Researcher: The surface our nanobody covers is mostly beta strand, with neighbouring loops, on a HIRAN domain-containing protein from Pseudomonadota.

The target sequence is: MLALLLGAGIASAQEQLTEAKVLLQSSRVAGFRYYEGRKLWPSMQLKDNLTLVREADNTYDANAVRVEWQGHKLGYVPRAENTALARFMDHGQHMEARITALSKDKRRGRWIEFDVYLSH

The starting nanobody is: DVQLVESGGGLVQPGGSLRLSCAASGFTFSLYSMGWFRQAPGKEREFIGAIEWSENFAYYAISERGRFTISRDNSKNTLYLQMNSLRPEDTAVYYCAARSPFNLLSGLVSGVDYWGQGTLVTVSS

A model of the two together, with the target as the first chain:
Amino acid sequence: MLALLLGAGIASAQEQLTEAKVLLQSSRVAGFRYYEGRKLWPSMQLKDNLTLVREADNTYDANAVRVEWQGHKLGYVPRAENTALARFMDHGQHMEARITALSKDKRRGRWIEFDVYLSH
Amino acid sequence: DVQLVESGGGLVQPGGSLRLSCAASGFTFSLYSMGWFRQAPGKEREFIGAIEWSENFAYYAISERGRFTISRDNSKNTLYLQMNSLRPEDTAVYYCAARSPFNLLSGLVSGVDYWGQGTLVTVSS
Repeated sequence: MLALLLGAGIASAQEQLTEAKVLLQSSRVAGFRYYEGRKLWPSMQLKDNLTLVREADNTYDANAVRVEWQGHKLGYVPRAENTALARFMDHGQHMEARITALSKDKRRGRWIEFDVYLSH
Repeated sequence: DVQLVESGGGLVQPGGSLRLSCAASGFTFSLYSMGWFRQAPGKEREFIGAIEWSENFAYYAISERGRFTISRDNSKNTLYLQMNSLRPEDTAVYYCAARSPFNLLSGLVSGVDYWGQGTLVTVSS
């Protein structure tokens, strides 16, 4: 479906190839200041993959999902936002996550935003 | 000044299709992540999907699974939303959104730097 603006035979790699992903949610990393994120800040970039790790045995939050960058703990998916995600993960749905914003504010410090995509 | 101007809204029958456009000016379009939100009467503005500053990667809210396609033409500074299989619950004002090059547009409304004025889509017999 890429021939709209092109001549014959067109699904050309130059202009029209669009990958599509299903976005489950967009979140900030909760608890970011308590873990390694500040130390790692100069190394993290937009689009970096994040690993989501289900912590089903977390005594403070049965739906806990830990957020990691390159094996380092950054914090958690916010408790208010983790119910659907935890259910998908518990049922074997594969998830991808990536950094969408690296933000800082003089009052609130540093945080990252990330997207969670459903994958196969 | 930055402007995002949506067009292509209107009345359409259930099951129909509609293509929205968003003409952008006042910034280097190809450097901005772009996307679409909508707001139905009495509801909060909700994310539909976004596309990166290149034309290569789009992502969609799970609620819009498979019916909508976002594309962009950086040579025309225009963002598109193709909507198929429209239903009455798709009735809303549709907004073009942009986020500066430093970040990607996401489902977080607080992350949007520029909004269009909106175009109304009504799906009704």

How do they meet?

Modeller: All structures and outcomes here are computational predictions, not laboratory measurements. Numbering runs sequentially along each chain, without an antibody scheme. The binder's CDR2 loop and adjoining framework pair backbone to backbone with the target strand from Glu19 to Leu23. Its CDR3 loop reaches target Ser26, Thr100, Ala101 and Glu113.

Researcher: What does L104I, in CDR3, do to the starting design?

Modeller: It ranks better, so the mutation is kept. Leucine packs against target Thr100 and shares a backbone hydrogen bond with it. Isoleucine preserves both and also reaches target Leu46 and Lys47, although binder Phe57 loses contact with target Glu19. Branching closer to the backbone probably fits this patch more snugly.

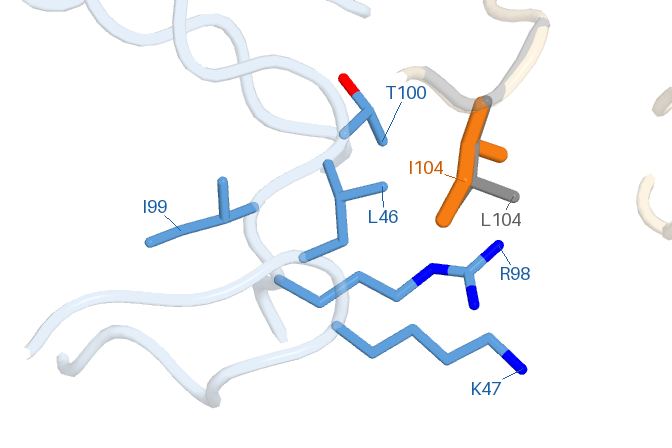
L104I beside target Leu46, Lys47 and Thr100, with the old side chain gray, the new one orange and target residues blue. The close-ups each come from a single predicted structure, whose polar contacts are dashed; the description keeps to bonds found in a majority of the models.

Researcher: With Ile104 in place, what about N103D next door?

Modeller: That is a large predicted loss, and Asn103 stays. The neutral asparagine rests against target Ala101, while the aspartate design cannot be placed reliably on the target. A negative charge may be costly beside that nonpolar residue, but this is only an inference.

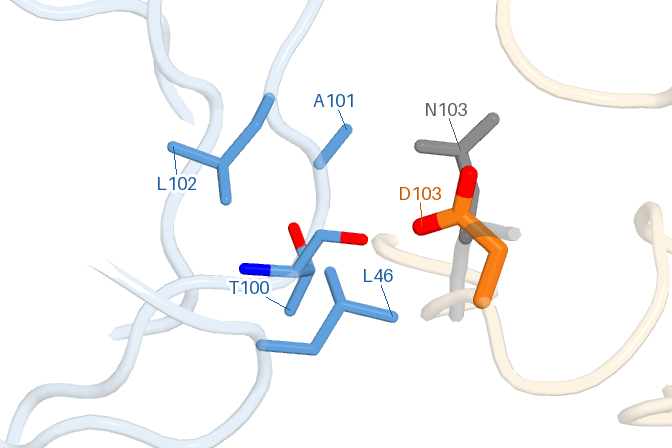
N103D laid onto the earlier pose, near target Leu46 and Ala101.

Researcher: How about Y59F in CDR2 together with R99G in CDR3?

Modeller: The pair ranks far worse than the best design so far and is dropped. Binder Tyr59 lies against target Lys21 and Tyr117, and binder Arg99 forms a salt bridge with target Glu113. Phenylalanine lacks the hydroxyl, and glycine removes the charged side chain entirely. No dependable pose emerges, and I cannot divide the blame.

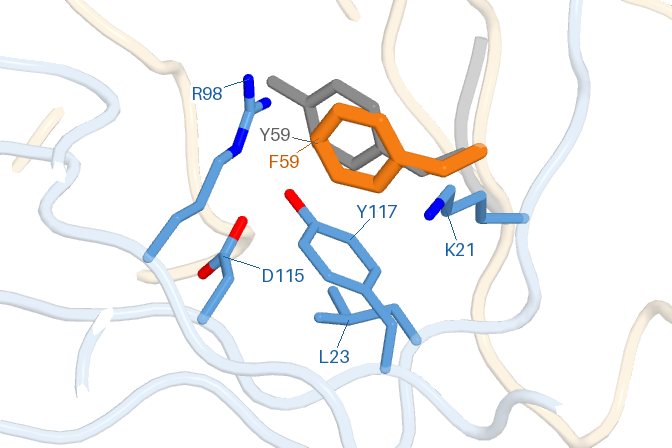
Y59F overlaid on the earlier pose, with target Lys21 and Tyr117.

Researcher: And F57L, in CDR2?

Modeller: The modelled interaction gets stronger, and Leu57 joins Ile104 in the best design so far. Phenylalanine packs against target Lys21 and Arg98. Leucine keeps Lys21, gives up Arg98 and picks up Glu19. A smaller aliphatic side chain may settle more easily along the hydrocarbon portions of those strand residues.

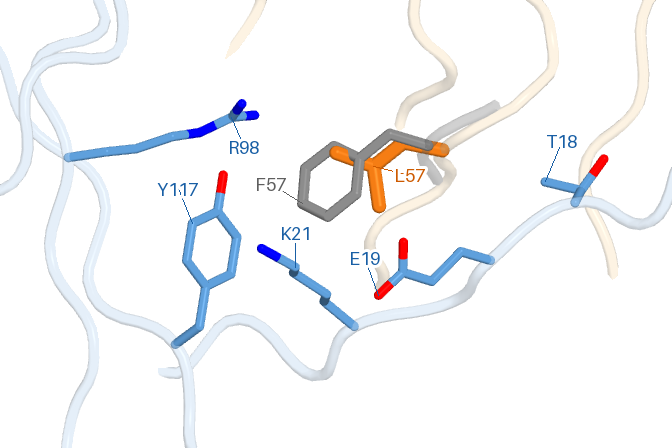
F57L with target Glu19, Lys21 and Arg98.

Researcher: What happens with L108Y, in CDR3?

Modeller: It underperforms badly in silico, so Leu108 remains. Leucine contacts target Ser26, Ser27 and Glu113. Tyrosine retains these, adds packing against target Arg28 and hydrogen bonds to its backbone. Elsewhere, however, the binder's framework residue Ile62 loses target Leu118. Accommodating the ring may disturb the wider fit, so extra local contacts need not mean a better design.

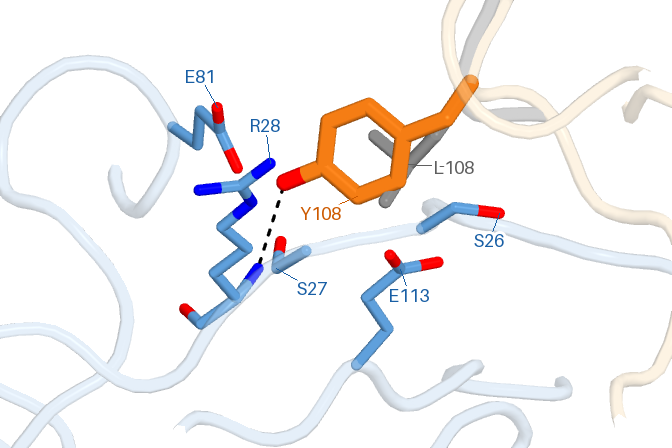
L108Y beside target Ser26, Ser27, Arg28 and Glu113.

Researcher: Back at binder position 103, how does N103R fare?

Modeller: It ranks far worse and is set aside. Where asparagine packs against target Ala101, arginine only grazes Ala101 and Leu46, and the binder shifts position. A long, charged side chain seems poorly suited to this nonpolar spot.

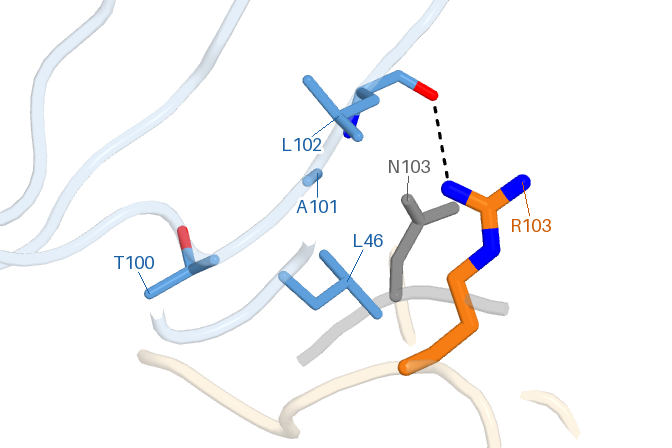
N103R near target Leu46 and Ala101.

Researcher: What does L57Y do in CDR2?

Modeller: It gives a predicted loss, and leucine is retained. Tyrosine still packs against target Lys21 and adds a hydrogen bond to it, but loses the packing with target Glu19. Phenylalanine also misses Glu19 once Ile104 is present, which suggests that leucine fits here better than an aromatic ring.

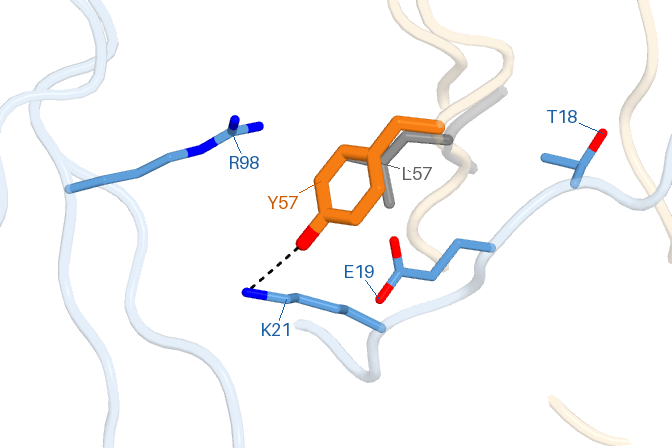
L57Y alongside target Glu19 and Lys21.

Researcher: And G107P, in CDR3?

Modeller: The modelled interaction gets much weaker, so glycine stays. The backbone of binder Gly107 hydrogen bonds to target Ser26, whereas the proline design has no trustworthy placement. Proline restricts backbone angles and lacks an amide hydrogen, and either feature could upset this close approach.

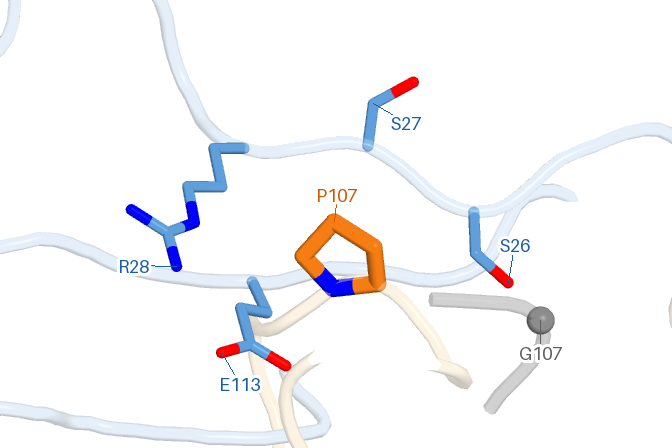
G107P superimposed on the earlier pose, by target Ser26 and Ser27.

Researcher: Suppose Y59V in CDR2 comes with I104W in CDR3.

Modeller: That design ranks far worse and is discarded. Its binding geometry is uncertain. Valine may be too short to replace tyrosine against target Lys21 and Tyr117, and tryptophan may be too bulky for isoleucine's place among target Leu46, Lys47 and Thr100. Either or both could be responsible.

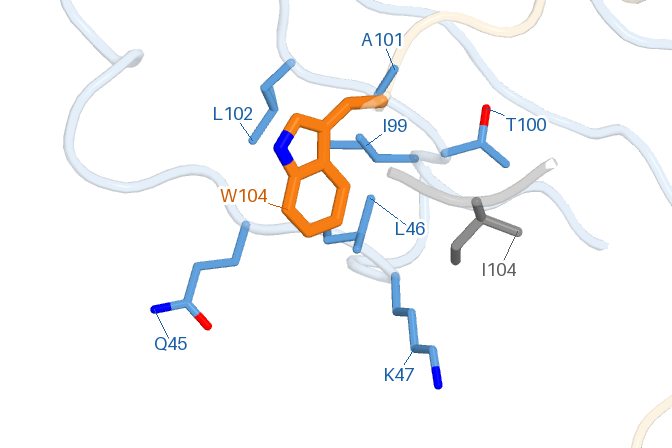
I104W laid onto the earlier pose, among target Leu46, Lys47 and Thr100.

Researcher: What about Y59Q alone?

Modeller: The predicted loss is large, so Tyr59 stays. The glutamine design yields no reliable arrangement, but this time the effect belongs to a single mutation. I infer that a flexible, polar amide cannot replace the broad ring that lies against target Lys21 and Tyr117.

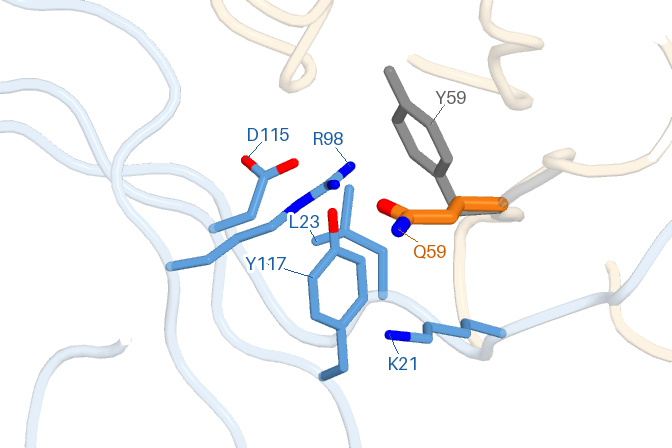
Y59Q overlaid on the earlier pose, near target Lys21 and Tyr117.

Researcher: How do E52Q in CDR2 and S106P in CDR3 do together?

Modeller: They underperform by a wide margin in silico, and neither is kept. Binder Glu52 forms salt bridges with target Lys47 and Arg98, which neutral glutamine cannot do. Binder Ser106 only brushes target Ser26, Thr100, Glu113 and Asp115, but proline could reshape its loop. With both changed and the pose unresolved, the cause remains open.

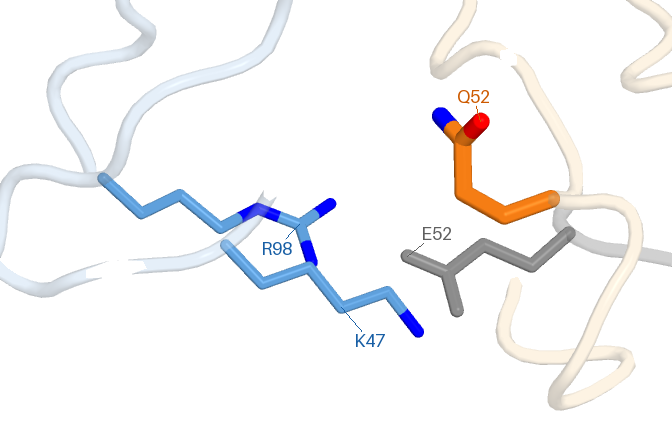
E52Q placed on the earlier pose, with target Lys47 and Arg98.

Researcher: And N103M with L108Q, both in CDR3?

Modeller: This ranks far below the best design so far, which stands. Asparagine's contact is target Ala101, and leucine's are target Ser26, Ser27 and Glu113, but neither replacement can be located with confidence. One position becomes more hydrophobic and the other more polar, and this design cannot separate those effects.

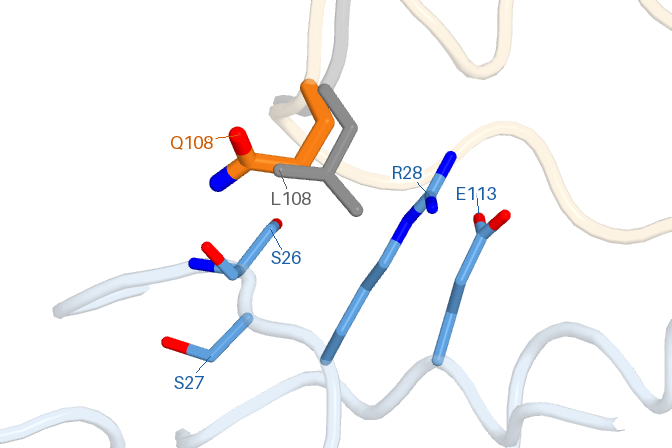
L108Q superimposed on the earlier pose, beside target Ser26, Ser27 and Glu113.

Researcher: What comes of I104T plus L108F in the same loop?

Modeller: A much weaker modelled interaction, so both are left behind. There is no credible pose to inspect. Threonine offers less nonpolar surface than isoleucine to target Leu46, Lys47 and Thr100, while phenylalanine brings a rigid ring to leucine's site by target Ser26 and Glu113. The latter echoes L108Y, though neither mutation is isolated here.

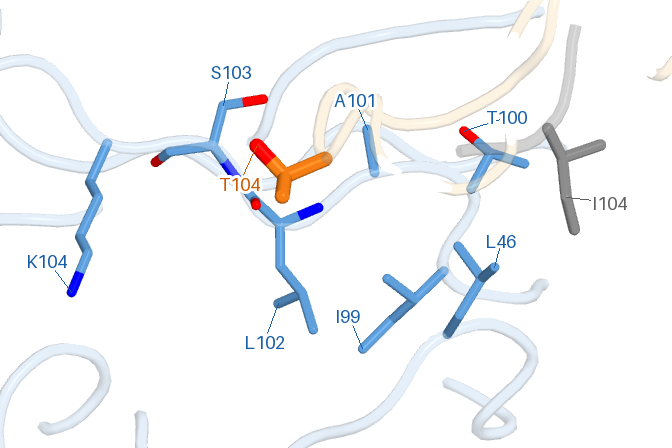
I104T laid onto the earlier pose, near target Leu46 and Thr100.

Researcher: How about L57I in CDR2 with N103G in CDR3?

Modeller: They bring a large predicted loss and are not adopted. Isoleucine holds target Glu19 but loses Lys21. Glycine gives up target Ala101 and merely skims Leu46. Binder Ser106 gains packing against target Thr100, yet binder Arg99 loses its salt bridge to target Glu113, and binder Ile104 its backbone hydrogen bond to Thr100. Glycine may loosen CDR3, but L57I could contribute too.

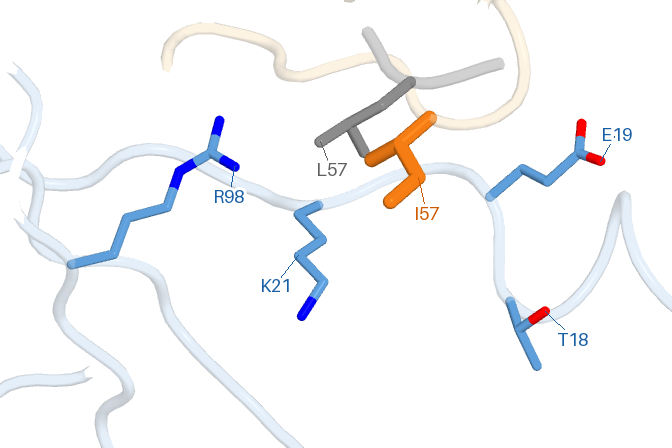
L57I with target Glu19 and Lys21.

Researcher: And F102E with N103M, side by side in CDR3?

Modeller: This outperforms the best design so far in silico, and both mutations are kept. Glutamate, like phenylalanine, makes only glancing contact with target Leu46, and methionine packs against target Ala101 as asparagine does. Elsewhere, binder Glu55 gains packing against target Lys47. These contacts do not clearly explain the gain, and neither mutation can take sole credit. Since methionine is tolerated here, L108Q looks the likelier problem in their earlier pairing.

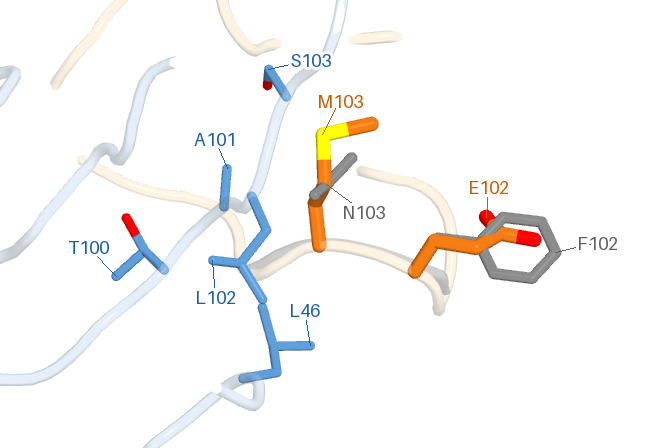
F102E and N103M near target Leu46, Thr100 and Ala101.

Researcher: Which design is best overall?

Modeller: The one carrying F57L, F102E, N103M and L104I. It ranks far better than the start, and its interface is predicted with confidence.

Its sequence is: DVQLVESGGGLVQPGGSLRLSCAASGFTFSLYSMGWFRQAPGKEREFIGAIEWSENLAYYAISERGRFTISRDNSKNTLYLQMNSLRPEDTAVYYCAARSPEMILSGLVSGVDYWGQGTLVTVSS

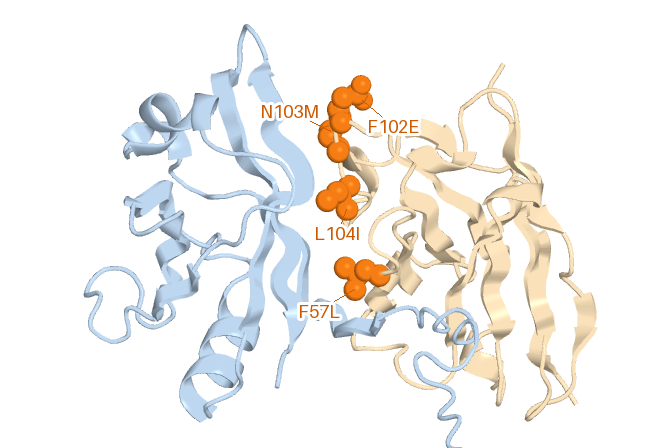
The whole final complex, with the target pale blue, the binder pale orange and side chains that differ from the start as orange spheres.

Researcher: So what does this target want from a binder?

Modeller: The predictions favor backbone pairing along target Glu19 to Leu23, supplied by binder Asn56, Ala58, Tyr60 and Ile62, with binder Phe47 against Leu23. Along that strand, they prefer leucine to an aromatic ring at binder position 57, and tyrosine at 59. Complementary charges accompany the pairing: binder Glu52 meets target Lys47 and Arg98, binder Glu55 meets Lys47, and binder Arg99 meets target Glu113, although no design isolates their value.

In CDR3, the predictions favor isoleucine at 104 against target Leu46, Lys47, Arg98 and Thr100, glycine at 107 beside target Ser26, and leucine at 108. Binder position 103 appears to suit an uncharged side chain that reaches target Ala101, with methionine supported only alongside binder Glu102. The changes to avoid in the binder are aspartate or arginine at 103, glutamine at 59, proline at 107, and tyrosine at 57 or 108, even where it adds a hydrogen bond.